Researcher: This site on a bacterial acyl-CoA hydrolase mixes greasy side chains with acidic and polar ones, so a binder must cover the former without stranding the latter. Ours is a nanobody, numbered sequentially along the chain.

Target: MQQELDSKTMQHHKLVLPEHMNHQGSLFGGYLLMWIDEVAYMTANLHFPGHRFVTIALDNVEFKHRIECGEIICFLALLEKQGNTSLTYRISVTGTREQSDKLLFETRVSFVSVDDKGKKVLLKI

Starting binder: QVQLVESGGGLVQSGDSLRLSCTASGRTDSLLFIGWYRQAPGKRRELVADILSNGRTDYADSVKGRFTISRDNTKDTVYLQMNSLKPEDTAVYYCNAYSLRDHTLYWGKGTQVTVSS

In silico complex, binder last:
């Protein structure tokens, strides 16, 4: 391990731009979910280098709070579960200024480590 | 990998309708969303509508009420129904999709829509 597992949390910030907005002035769901997968994927690769990860679960049916243009949002990735070939990250999205530390969105992203042919590979310790 | 092919573009008059199709092939079982973008001459590519894997849809302000995104039962083909077309809708329309399998955003080659006044 390059890093001790106690530093399981990673932060990433995004500035929400006018081009990200839907007709109601809120962030398009596709952008938010893509950023969540990217943050979780980057975190998994930094925690467990040398693995190829496939996302096997990322569902979100409810957007409880609006995310608006000009907001700086913070993604917090926490390794919640480690199996033999799988990882689950909890991704929390919080506000940083006018919505300081308010939980805007939360989901879980699950990965499986695979080889070039898509077969599961054990995680290195 | 994922391949996306758009169809249905053309030249129409202001007020007409067109229906665009985006057909995905390859490893399509892990697409997080499919979106429709457009790029007018001299403009940045802009997202006009998306449909998520759970069926949720959304729209840009410029097309809300006129455009409808939908998906067939197989979820391999996504449509953009474009009603009440305006000259401002003239653009190359692209579909894209994000794959959870390889964390890659795939783009189609685009289809031209031209709306004459």
């Amino acid at each position: 391990m390059q890093q001790e597992l106690d530093s399981k949390t990673m932060q990433h910030h995004k500035l929400v731009l006018p081009e990200h907005m839907n007709h109601q002035g809120s962030l398009f769901g596709g952008y938010l979910l893509m950023w969540i997968d990217e943050v979780a994927y980057m975190t998994a690769n930094l925690h467990f280098p040398g693995h190829r990860f496939v996302t096997i679960a990322l569902d979100n049916v409810e957007f409880k709070h609006r995310i608006e243009c000009g907001e700086i949002i913070c993604f917090l990735a926490l390794l919640e579960k480690q199996g033999n070939t799988s990882l689950t990250y909890r991704i929390s999205v919080t506000g940083t200024r006018e919505q300081s530390d308010k939980l805007l969105f939360e989901t879980r992203v699950s990965f499986v480590s695979v080889d070039d042919k898509g077969k599961k590979v054990l995680l290195k310790i | 990998q994922v391949q996306l092919v758009e169809s249905g573009g053309g030249l129409v008059q202001s007020g007409d309708s067109l229906r665009l199709s985006c057909t995905a092939s390859g490893r399509t079982d892990s697409l997080l969303f499919i979106g429709w973008y457009r790029q007018a001459p001299g403009k940045r590519r802009e997202l006009v509508a998306d449909i998520l894997s759970n069926g949720r849809t959304d729209y840009a302000d410029s097309v809300k009420g006129r455009f409808t995104i939908s998906r067939d039962n197989t979820k391999d083909t996504v449509y953009l129904q474009m009603n009440s077309l305006k000259p401002e809708d003239t653009a190359v329309y692209y579909c894209n999709a994000y794959s959870l399998r390889d964390h890659t955003l795939y783009w189609g080659k685009g289809t031209q829509v031209t709306v004459s006044s």

Modeller: All the structures and outcomes here are computed, and none reflects a measured affinity.

Researcher: Would L100→N with H103→I, in CDR3, be a step backward?

Modeller: Yes, predicted binding worsens greatly. L100 packed against target D37 and T55, while H103 hydrogen-bonded to target D37 and the F53 backbone. The mutant has no reliable pose, so neither mutation can be singled out.

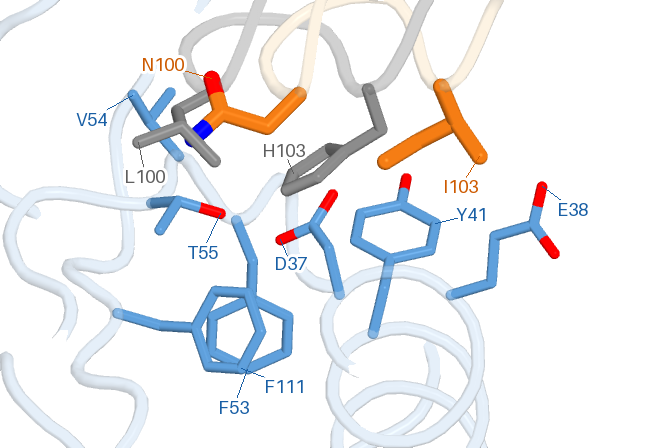
L100→N and H103→I near target D37, F53 and T55, with old side chains gray, new ones orange and target residues blue. Each close-up shows one of several predicted models, with close polar atoms joined by dashes; the text follows the consensus of the predictions, so the two can differ.

Researcher: Does D58→M, in CDR2, loosen the hold?

Modeller: Yes, the modelled hold is far weaker, with no dependable pose. Aspartate hydrogen-bonded to target N22 and H23, bonds that methionine probably cannot replace.

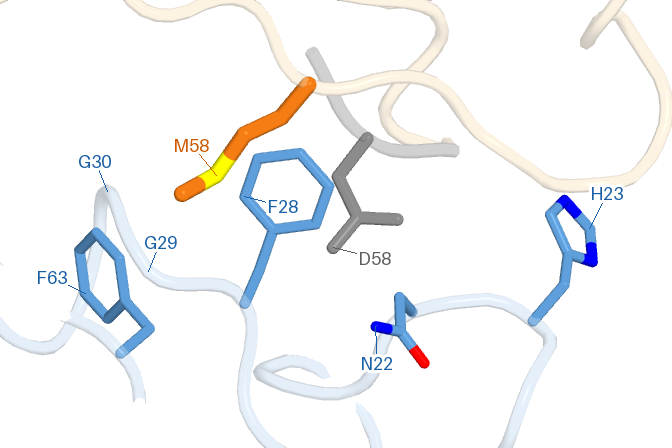
D58→M near target N22, H23 and F28.

Researcher: Does Y59→R, next door, make a better binder than the running best?

Modeller: No, they are predicted to be on par. Both residues bond to target H23 through their backbone, which may explain the tolerance. We retain tyrosine.

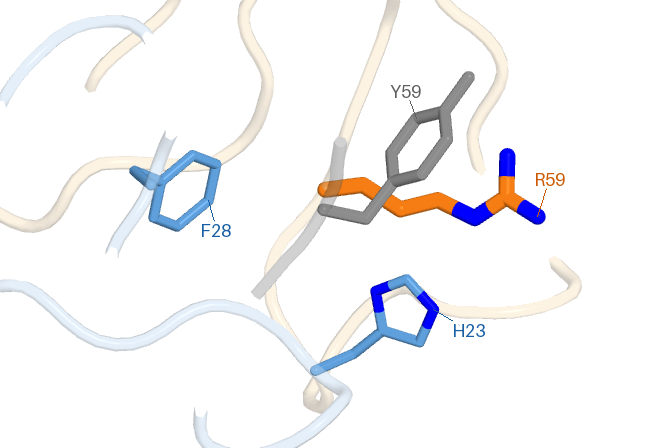
Y59→R near target H23 and F28.

Researcher: What do L31→I in CDR1 and R101→L in CDR3 do to the complex?

Modeller: They strengthen it greatly in the prediction, and both carry forward. Position 31 has no lasting target contact either way. Position 101 still rests against target V54, where leucine may suit better than charged arginine, but the credit cannot be divided.

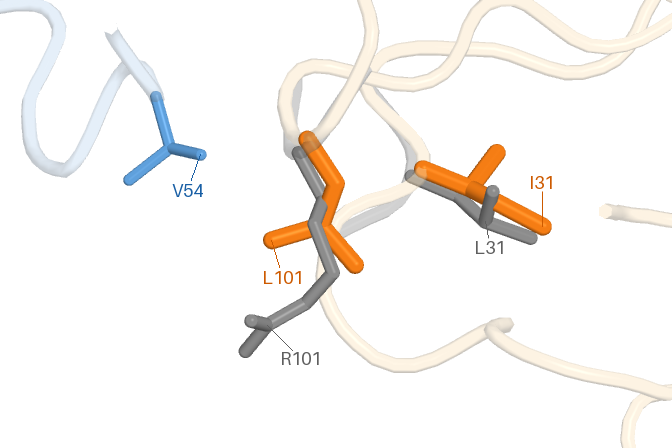
L31→I and R101→L, with target V54.

Researcher: Y59→W: keep or toss?

Modeller: Keep; predicted binding improves. The backbone bonds to target H23 remain, and tryptophan adds packing and a side-chain hydrogen bond to that histidine. The broader ring, with its NH donor, seems to fit well here.

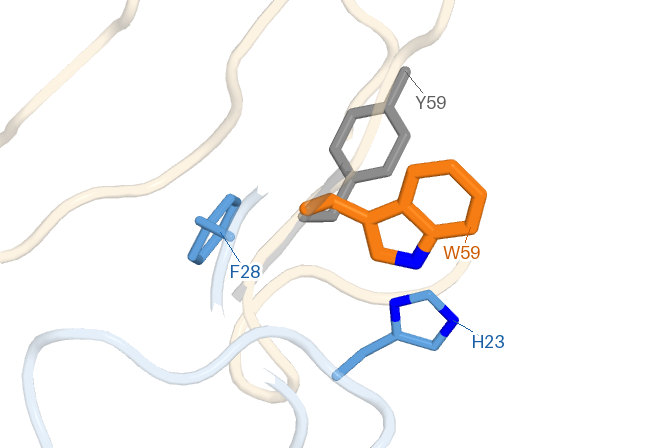
Y59→W near target H23 and F28.

Researcher: Would L100→S set the design back?

Modeller: Yes, a long way in the prediction. Little serine still touches target T55, but loses leucine's backbone bond to it and the packing on target D37. Binder H103 also leaves target F111, suggesting that leucine braces the loop.

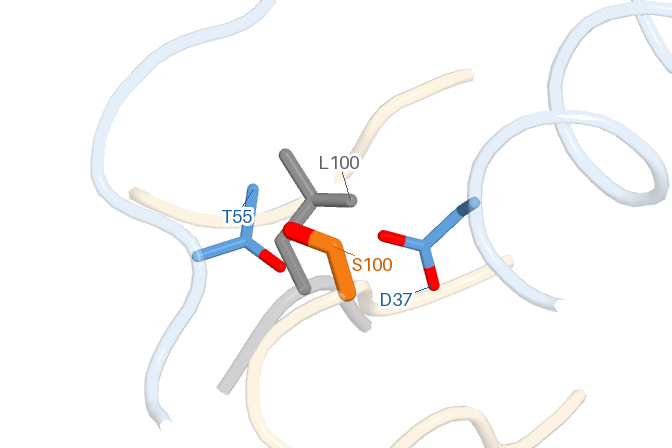
L100→S near target D37 and T55.

Researcher: Does L100→I reduce the hold?

Modeller: Yes, the computed hold drops sharply. Isoleucine still packs against target D37 and T55, but the backbone-to-backbone bond goes, and binder H103 loses target F53 and F111. Branching next to the backbone may distort the loop, so greasiness alone seems insufficient.

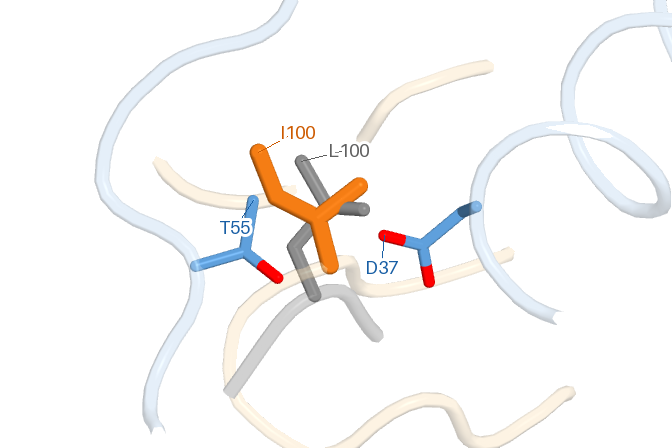
L100→I near target D37 and T55.

Researcher: Does L100→N alone beat the running best?

Modeller: No, it is predicted to be a far poorer binder. Asparagine reaches target T55 but loses leucine's packing on D37, and binder H103 again parts from target F111. The position appears to need both leucine's shape and its nonpolar character.

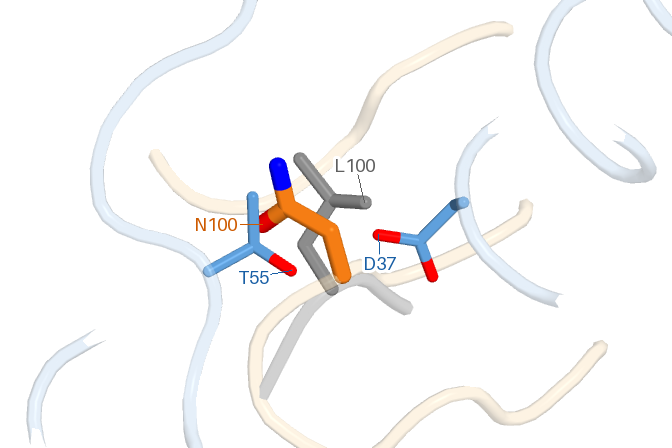
L100→N near target D37 and T55.

Researcher: How do D50→W and D58→Y, both in CDR2, affect the complex?

Modeller: They weaken it in the model. Both rings lie against target F28, but D50's hydrogen bond to the target G30 backbone disappears, as do D58's to target N22 and H23. Aromatic packing apparently fails to repay those losses.

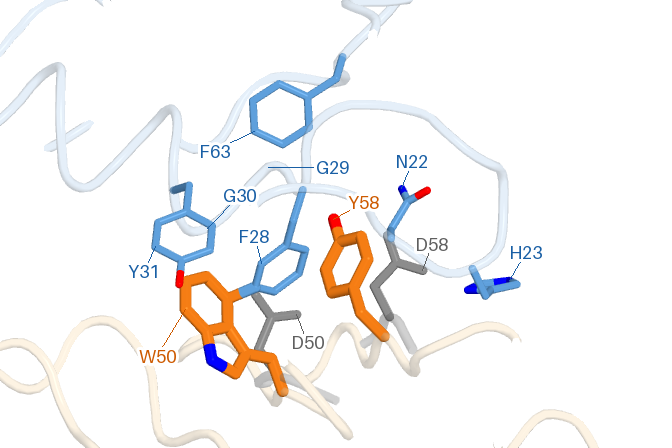
D50→W and D58→Y near target N22, H23, F28 and G30.

Researcher: N54→V in CDR2 with Y98→I in CDR3: keep or toss?

Modeller: Toss; predicted binding is far worse and the binder docks differently. Y98 lay against target M34 and hydrogen-bonded to D37, whereas isoleucine ends up at target L76. Position 54 has no stable contact in either form, so I suspect the lost tyrosine, though it is not isolated.

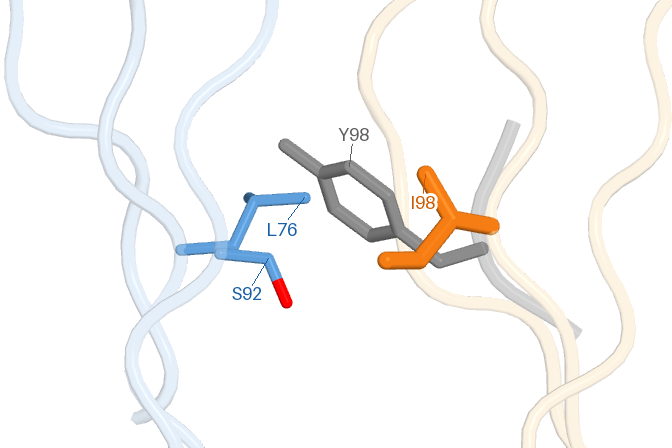
Y98→I near target L76 and S92, with the old binder laid onto the new pose.

Researcher: Would R56→K, in CDR2, be a step backward?

Modeller: No, more like standing still in the prediction. Arginine packed against target F63 and lysine only grazes it, so that contact seems to matter little. Arginine stays.

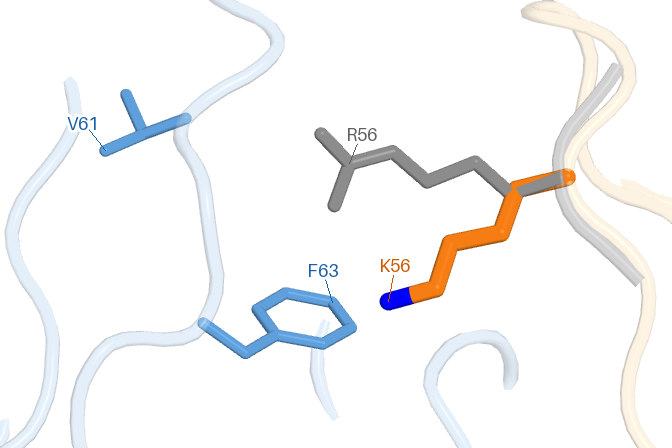
R56→K near target V61 and F63.

Researcher: Does L100→G with H103→Q loosen the grip?

Modeller: Yes, the modelled grip is much weaker and the pose shifts. Glycine keeps the backbone bond to target T55 but has no side chain to pack. Glutamine retains target D37 and Y41 while losing F53 and F111. Saving some hydrogen bonds seems insufficient, though either mutation could contribute.

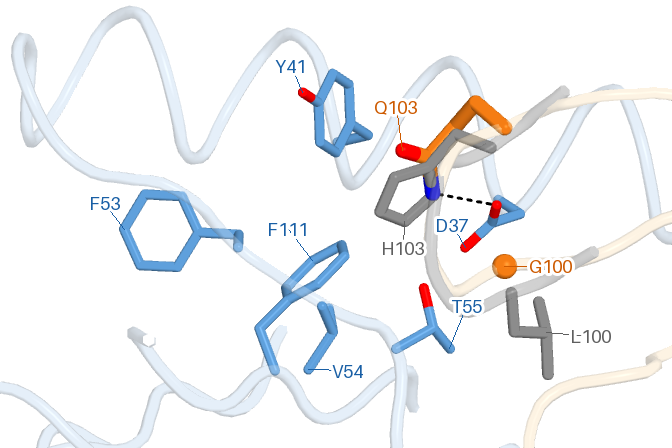
L100→G and H103→Q near target D37, Y41, T55 and F111.

Researcher: Is D58→W with Y98→E better than the running best?

Modeller: No, it is computed to be far poorer, without a trustworthy pose. The bonds from D58 to target N22 and H23, and from Y98 to target D37, lose their original side chains. Glutamate might also repel D37.

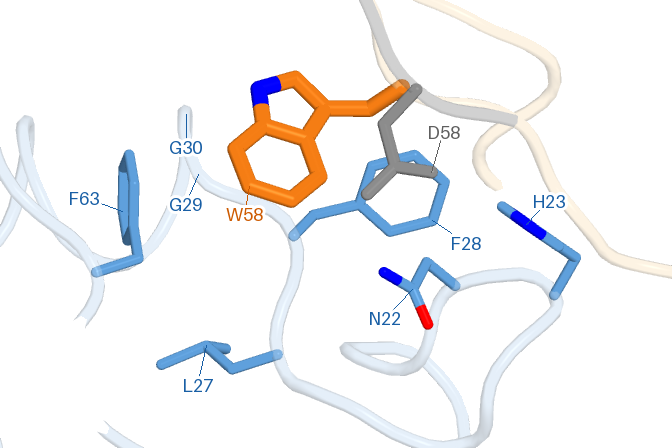
D58→W near target N22, H23 and F28, with the variant laid onto the earlier design's pose.

Researcher: What does D58→W alone do to the complex?

Modeller: It greatly weakens the predicted complex. Tryptophan packs against target N22, F28, G29 and F63, but gives up aspartate's hydrogen bonds, and binder D50 and L52 lose contacts too. As with methionine and tyrosine, bulk looks a poor substitute for a small polar group.

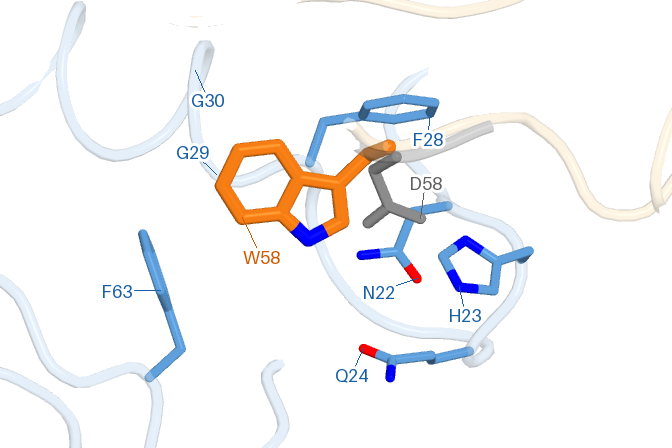
D58→W near target N22, F28, G29 and F63.

Researcher: S53→N, in CDR2: keep or toss?

Modeller: Keep; predicted binding improves. Neither residue touches the target consistently in this comparison, so the contacts do not explain the gain.

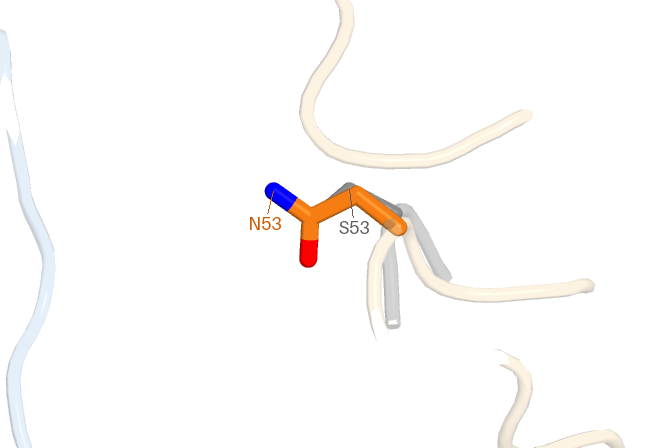
S53→N, with no target residue close enough to be drawn.

Researcher: Would N54→Q be a step backward?

Modeller: Yes, predicted binding worsens. Asparagine skims target V61, and the longer glutamine skims F63 as well. Binder D58 trades a hydrogen bond to target H23 for one to the G29 backbone, so the cost may be indirect.

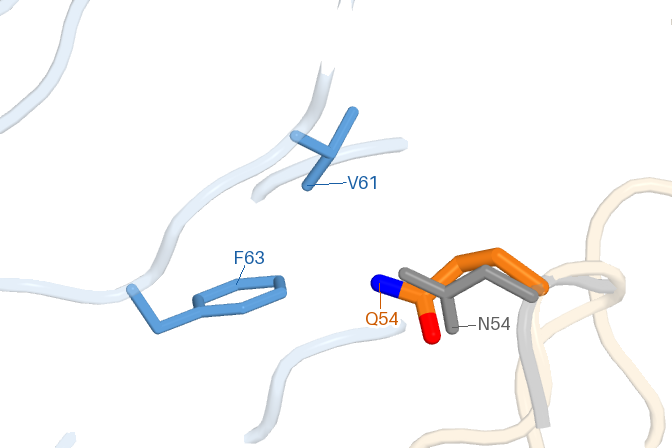
N54→Q near target V61 and F63.

Researcher: Does F33→R in CDR1 with L101→W reduce the hold?

Modeller: No, the modelled hold becomes firmer, and both are kept. Arginine stays against target M34 but loses phenylalanine's contact with G30, while tryptophan covers target V54 and reaches G118. Binder N53 gains a hydrogen bond to target N60, and binder D50 loses its bond to target G30. The larger ring may help, but neither mutation is isolated.

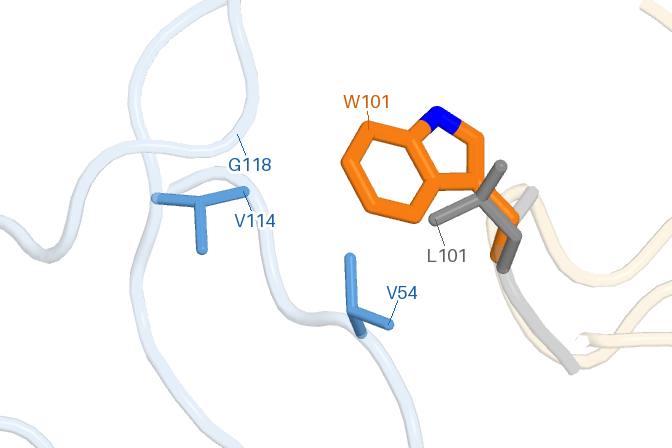
L101→W near target V54, V114 and G118.

Researcher: Which design is best overall?

Modeller: That last one, carrying L31→I, F33→R, S53→N, Y59→W and R101→W. It has a confidently modelled interface and is predicted to bind far better than the start.

Final binder: QVQLVESGGGLVQSGDSLRLSCTASGRTDSILRIGWYRQAPGKRRELVADILNNGRTDWADSVKGRFTISRDNTKDTVYLQMNSLKPEDTAVYYCNAYSLWDHTLYWGKGTQVTVSS

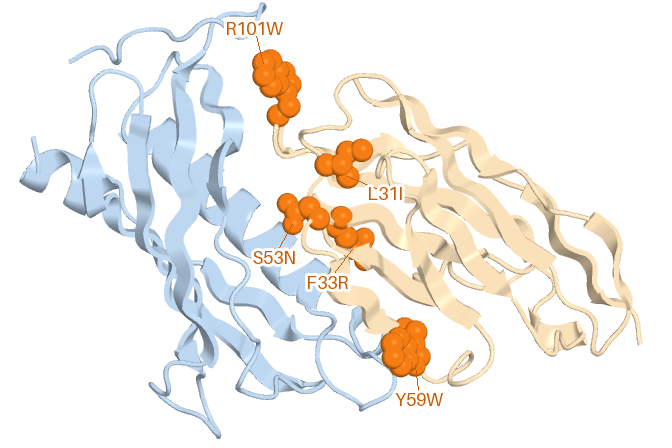
The whole final complex, with the target pale blue, the binder pale orange and side chains that differ from the start as orange spheres.

Researcher: What does this target want from a binder?

Modeller: The predictions favor two anchors. At target N22 and H23, they favor a small hydrogen-bonding aspartate at binder position 58, with tryptophan at 59 against the histidine. Around target D37 and T55, they favor leucine specifically at binder position 100. Binder Y98 and H103, ringed residues that hydrogen-bond to target D37, also look worth preserving, though they were only changed in pairs.

A large nonpolar residue at binder position 101 appears to suit target V54, again on paired evidence. Asparagine is favored at binder positions 53 and 54, and 56 accepts arginine or lysine. The predictions argue against trading the CDR2 aspartates' hydrogen bonds for bulk, and against shrinking, rebranching or adding polarity to L100.